# Side-chain swaps in a nanobody against the HicA toxin

The starting design was a 117-residue nanobody modelled against a helix and neighbouring strand of HicA, the toxin of a Bacillales toxin-antitoxin system.

Starting design: EVQLVESGGGLVQPGGSLRLSCAASGGTLSVRIWGWFRQAPGKEREFVAAINTRFDTTAYADSVKGRFTISADNSKNTAYLQMNSLKPEDTAVYYCAKVGTFGSKDWGQGTLVTVSS

Target sequence: MSDYQQYLNERDKLDFLVQKGYRINAVHEHLDGASVEFFHPSSKKRETLQIGTANARKYFSSLLIKQNLGIK

The predicted pose of the binder on its target:
């Protein structure tokens, strides 16, 4: 899988959880990328995504800005 | 409790530049996300720019892209907004915000920027 195709897959997974009402609860960085923990405040469900591309790291960092500052 | 103090506002002609500063003090000072917002008379507060210093990521409102630059100096617990090519539409009170440890958002008192001939 190309790095660009991996990015698109990772972005789609991030978008899916956000669209379902999940919020990013924690990020754990490691040598192979990041583990991004999501939490749904109503259902109390948790999901964790493994993010390995630099572009997806930039993408979820922007999601954190929007989430924590309350912007679109 | 964190206190945020904005400074650097003033009167400037169209096409001019200003640099705003936001210094944080008190409370929990572990700031990772800074934001600048603005509010013109009769309008709601709108987003201008943000920086996530943990991941070195910035975001800008479309209306300011290419003209404004956000930065931060973690050692001084201060964020900055460099505003170039200012337009009358940029006239507003500018507020900085930071995200606290538990996701709370703190605001400063604001600094007025007036862009007028």

Numbering is sequential along each chain and follows no antibody scheme. In CDR2, binder F55 lay among target V27, E29, R57, F60, S61 and L64, while binder N52 and T57 hydrogen-bonded to target S61. Binder I33, V99 and K105 gathered around target L69, and framework F37 and F47 met target I71. All structures and binding outcomes here are predictions, with no experimental measurements behind them. Each variant was compared with the baseline, the best design up to that point.

## 1. I33L+F55Y+K105Y

I33L+F55Y+K105Y ranked far lower than the starting design and was dropped. The original side chains had covered much of the site, including target F60, L64 and L69. The variant could not be placed reliably, so the loss could not be traced to any swap or contact.

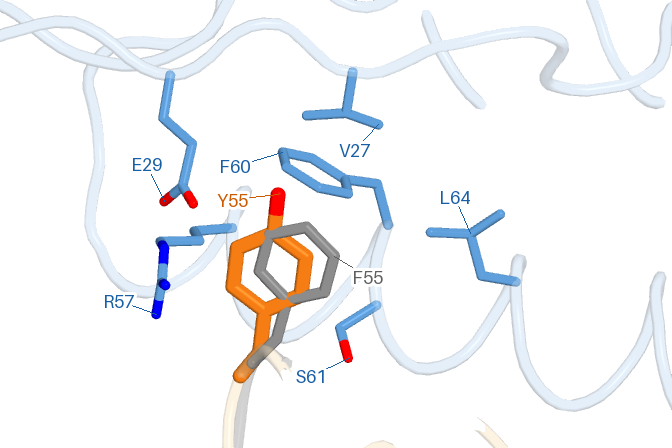
F55Y overlaid on the earlier pose, with the old side chain gray, the new one orange and target residues, including E29, F60 and S61, blue. Only one of the repeated predictions is pictured each time, with dashes for its possible hydrogen bonds; a bond that most other predictions lack is treated as absent in the text.

## 2. G100H

G100H sharply decreased predicted affinity, leaving the baseline unchanged. This CDR3 glycine had made no lasting target contact, and the variant had no dependable pose. Glycine permits unusual backbone shapes, so histidine may have disturbed the loop in this sequence context.

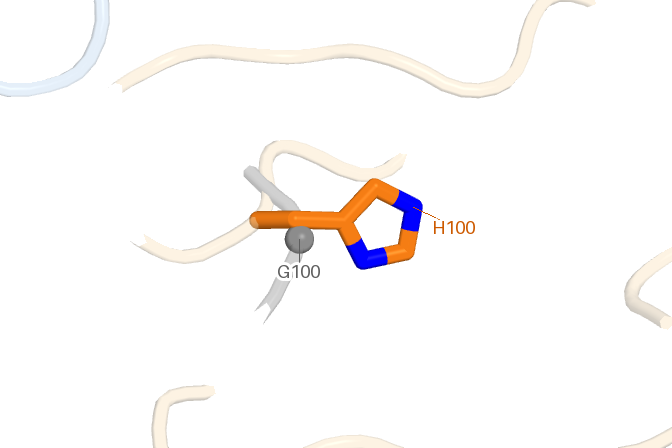
G100H, with no target residue near enough to draw.

## 3. F55Y+G100H+G103S

F55Y+G100H+G103S ranked higher and became the baseline. Binder Y55 stayed against target F60 and S61 and added a hydrogen bond to E29. In CDR3, H100 made no stable contact and S103 only grazed target N68, but binder F102 now reached target I24, N25 and A26. Binder R54 lost its bond to the target V27 backbone. Since G100H alone had ranked far lower, its effect apparently depended on the accompanying swaps.

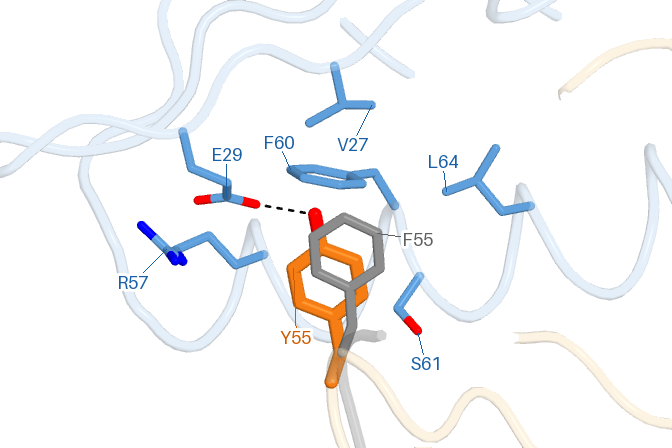
F55Y beside target V27, E29, R57, F60, S61 and L64.

## 4. N52Y+T101I

With N52Y+T101I, the nanobody was predicted to bind more tightly, and both swaps were kept. Binder position 52 traded a hydrogen bond to target S61 for one to E29, with the tyrosine lying along S61, L64 and I65. Binder T101 had only brushed target N68, whereas isoleucine settled against N25, A26, V27 and L64. Both new side chains bridged the target's strand and helix, a plausible source of the gain, though their shares were not separated.

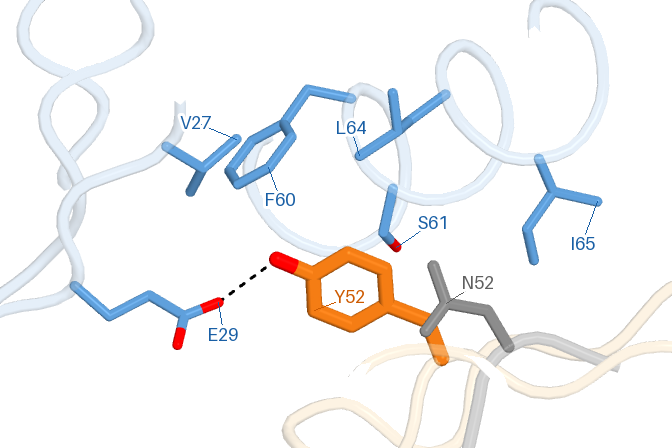
N52Y with target V27, E29, F60, S61, L64 and I65.

## 5. A50V+Y55K+V99L

A50V+Y55K+V99L was expected to hurt binding severely and was discarded. In the baseline, binder Y55 rested against target R57 and F60, binder V99 against target N68 and L69, and binder A50 lightly against target I65 and L69. No reliable pose emerged. Lysine may have been unwelcome near positively charged target R57 and K58, but the other swaps could also have contributed.

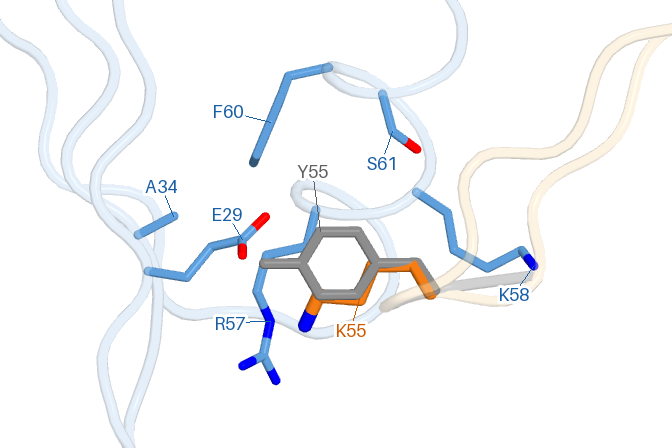
Y55K overlaid on the earlier pose, near target E29, R57, K58 and F60.

## 6. A59P+K105I

Predicted affinity decreased steeply with A59P+K105I, so the baseline stood. Both binder positions went from glancing to firmer contact, proline with target I65 and isoleucine with target L69. However, binder Y55 lost its backbone hydrogen bond to target K58, and framework F47 left target L69. The rigid proline might have distorted CDR2, although it was never tested alone.

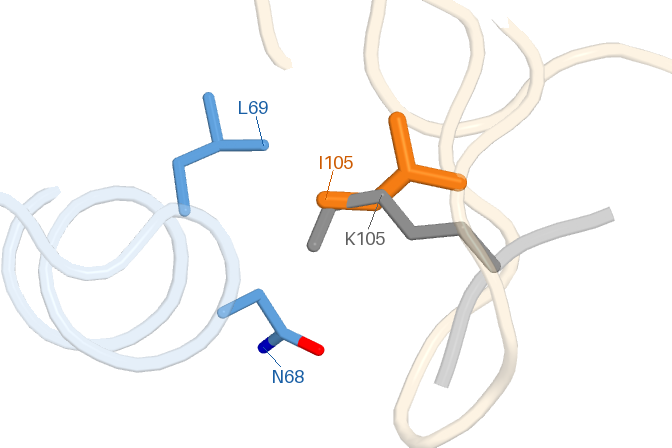
K105I next to target N68 and L69.

## 7. F102G

F102G increased predicted affinity and was carried forward. By this stage the phenylalanine only skimmed target N25 and N68, and glycine kept a light touch on N68. Elsewhere, the backbone of binder D56 gained a hydrogen bond to target K58. Removing a bulky, little-used ring may have let the loops seat more comfortably.

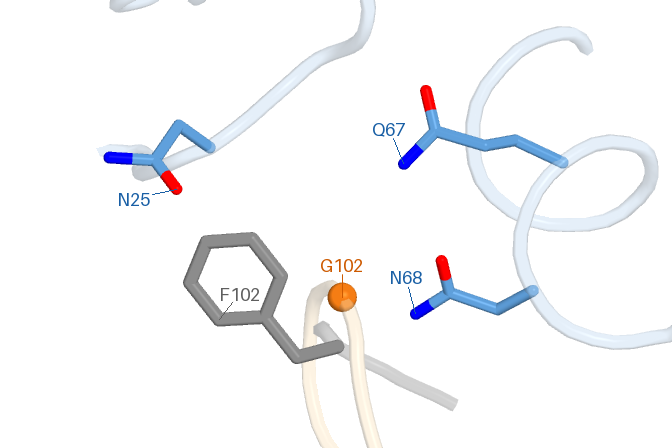
F102G with target N25, Q67 and N68.

## 8. Y52D+D56G

The Y52D+D56G variant was predicted to bind more weakly and was set aside. Aspartate at binder position 52 hydrogen-bonded to target S61, giving up the tyrosine's bond to E29 and contact with L64. Binder G56 made no lasting contact, and the backbone bonds from binder positions 55 and 56 to target K58 disappeared. A short acid probably suited the surroundings of target E29 poorly, and glycine may have loosened the turn.

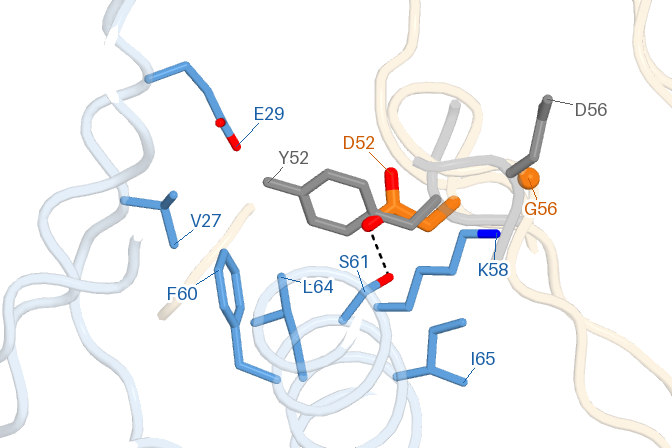
Y52D+D56G among target E29, K58, S61, L64 and I65.

## 9. K105Y

K105Y left predicted affinity essentially unchanged and was not adopted. The lysine had been in marginal contact with target N68 and L69, while tyrosine bonded to the N68 backbone and leaned on L69. These added contacts brought no evident benefit. The result also made K105Y a less likely cause of the loss in variant 1, although the background differed.

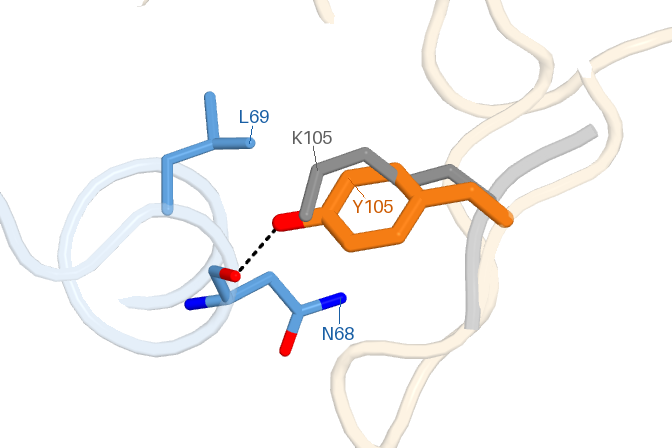
K105Y beside target N68 and L69.

## 10. Y52F+V99A

Y52F+V99A ranked far below the baseline, and neither swap was kept. Phenylalanine still lay against target S61 and L64 but lacked the hydroxyl that had bonded to E29. The smaller alanine met target N68 in place of L69. Binder R32 also lost its bond to the target V27 backbone, and framework F47 parted from target L69. The missing hydroxyl, the reduced nonpolar bulk or both could have been responsible.

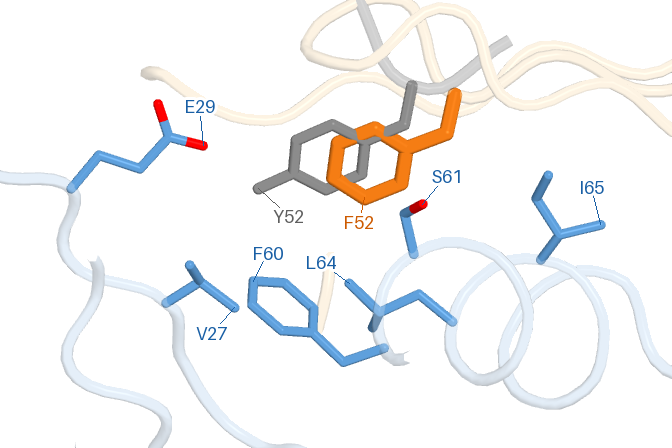
Y52F with target V27, E29, F60, S61, L64 and I65.

## 11. V31I

V31I ranked about level with the baseline, which was retained. Neither side chain at this CDR1 position engaged the target consistently, which probably explained why an extra carbon mattered little. The backbone bond from binder D56 to target K58 vanished without apparent cost.

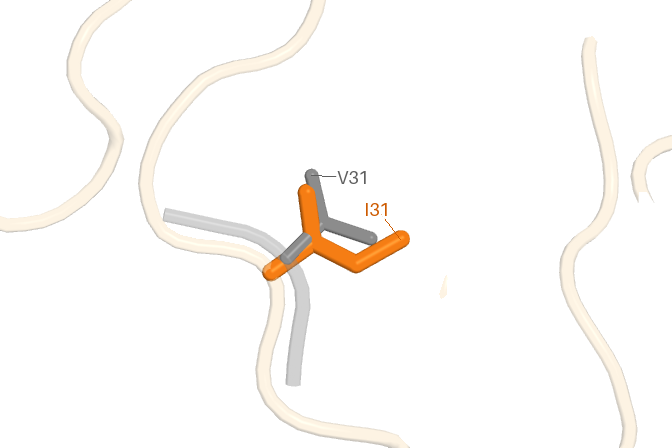
V31I, with no target residue within drawing range.

## 12. R32L+R54H+I101M

Predicted affinity decreased with R32L+R54H+I101M, and the variant was dropped. Binder R32 had formed a salt bridge with target E29 and a hydrogen bond to the V27 backbone, whereas leucine merely grazed L64. Binder H54 preserved the contact with target E29. Binder M101 kept target A26 and L64 and bonded to N68 through its backbone, but lost N25 and V27. A looser hold on the target strand was a reasonable explanation, though no swap was isolated.

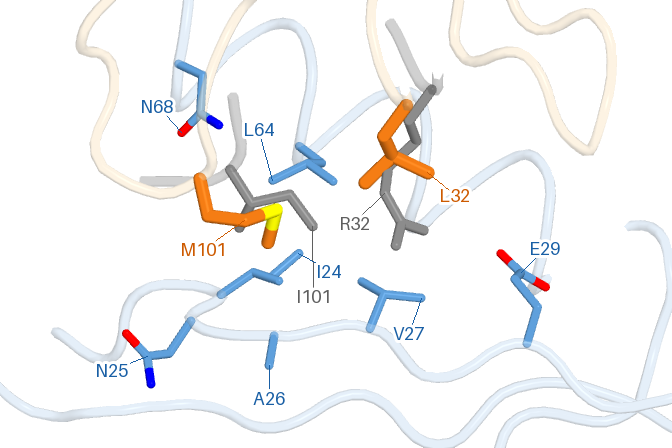
I101M and R32L near target N25, A26, V27, E29, L64 and N68.

## 13. Y55F

Y55F, a return to the starting residue, was predicted to bind much more weakly, so tyrosine stayed. The ring still met target R57 and F60 and now touched E29, but this position's backbone bond to target K58 was gone. Binder T57 also lost its hydrogen bond to target S61, and binder I101 left target N25. The hydroxyl had no steady hydrogen-bond partner on the target in this baseline, so it may have acted indirectly by positioning CDR2.

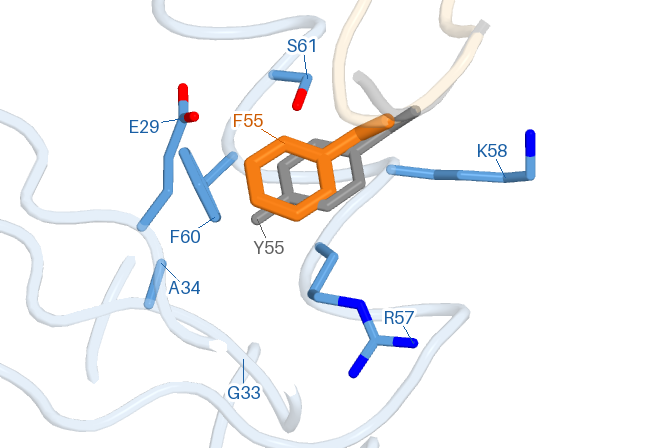
Y55F among target E29, R57, K58, F60 and S61.

## 14. V99S

V99S was expected to hurt binding and was not retained. Serine exchanged the valine's nonpolar contact with target L69 for a hydrogen bond to N68. Binder I33 gained contact with the target helix, but the bonds from binder R32 to target V27 and from binder Y52 to target E29 were lost. Together with variant 10, this suggested that a small side chain at position 99 let the interface shift unfavorably.

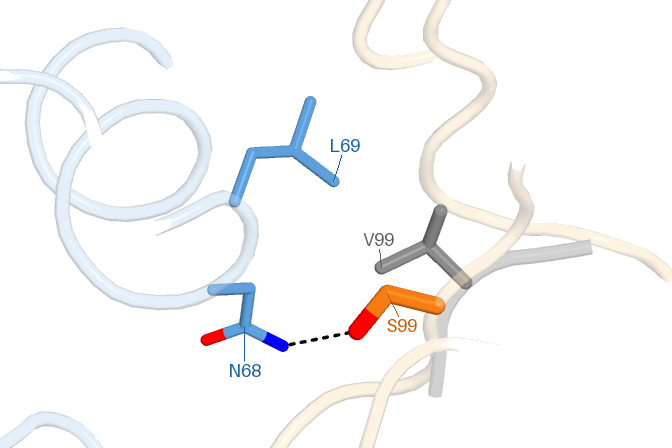
V99S next to target N68 and L69.

## 15. V99F

V99F was expected to help binding and entered the baseline. Where valine had reached only target L69, phenylalanine covered both N68 and L69. Binder I33 and A50 closed onto target I65, and binder K105 bonded to the target N68 backbone, although framework F47 left target I71. The broad ring probably filled the space beside this end of the helix more completely.

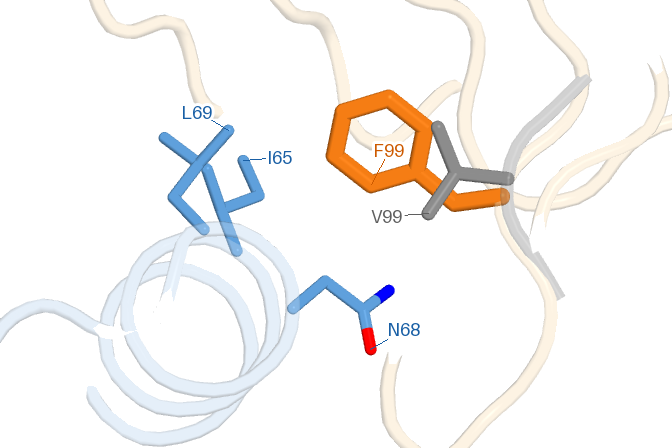
V99F with target I65, N68 and L69.

## 16. Y55K+T57S+I101L

Y55K+T57S+I101L ranked far lower and was rejected. In the baseline, binder Y55 had lain against target R57 and F60, binder T57 had bonded to target S61, and binder I101 had spanned strand and helix. The variant gave no trustworthy pose for comparison. Both variants containing Y55K ended this way, which cast suspicion on the lysine without isolating it.

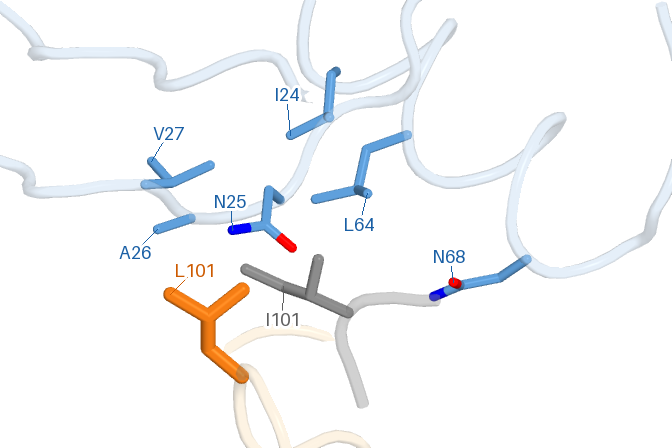
I101L overlaid on the earlier pose, near target N25, A26, V27 and L64.

## The final design and what the predictions favor

The best design was variant 15, which carried N52Y+F55Y+V99F+G100H+T101I+F102G+G103S and ranked far higher than the start.

Final design: EVQLVESGGGLVQPGGSLRLSCAASGGTLSVRIWGWFRQAPGKEREFVAAIYTRYDTTAYADSVKGRFTISADNSKNTAYLQMNSLKPEDTAVYYCAKFHIGSSKDWGQGTLVTVSS

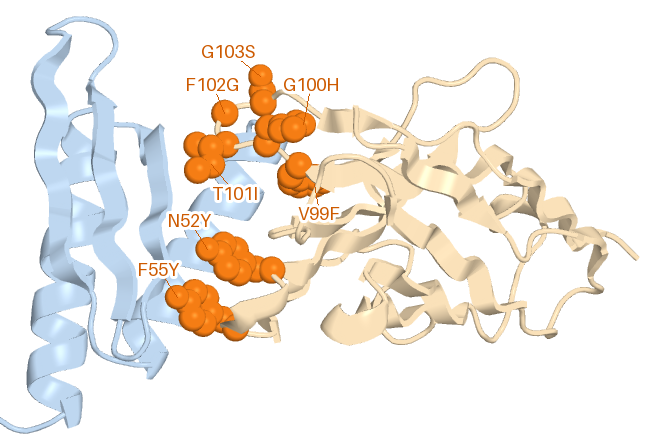
The whole final complex, with the target pale blue, the binder pale orange and side chains that differ from the start as orange spheres.

The predictions favor a binder that grips the target's strand and helix together. In CDR2, they favor tyrosine at 52, reaching target E29 while lying against F60 and S61, and tyrosine at 55, beside target R57 and F60. Around these rings, binder R32 pairs with target E29, binder T57 bonds to target S61, and the backbone of binder positions 55 and 56 bonds to target K58. In CDR3, they favor an aromatic ring at 99 against target N68 and L69, a nonpolar isoleucine at 101 between target V27 and L64, and glycine over phenylalanine at 102. Single swaps support the choices at binder positions 55, 99 and 102, while the rest depend on combined swaps and modelled contacts.

The predictions disfavor removing the hydroxyl of binder Y55 or placing serine at 99. Less certainly, they also disfavor lysine at 55, proline at 59, alanine at 99 and replacement of binder Y52 or R32. Extra contacts alone, as with tyrosine at binder position 105, did not ensure higher predicted affinity.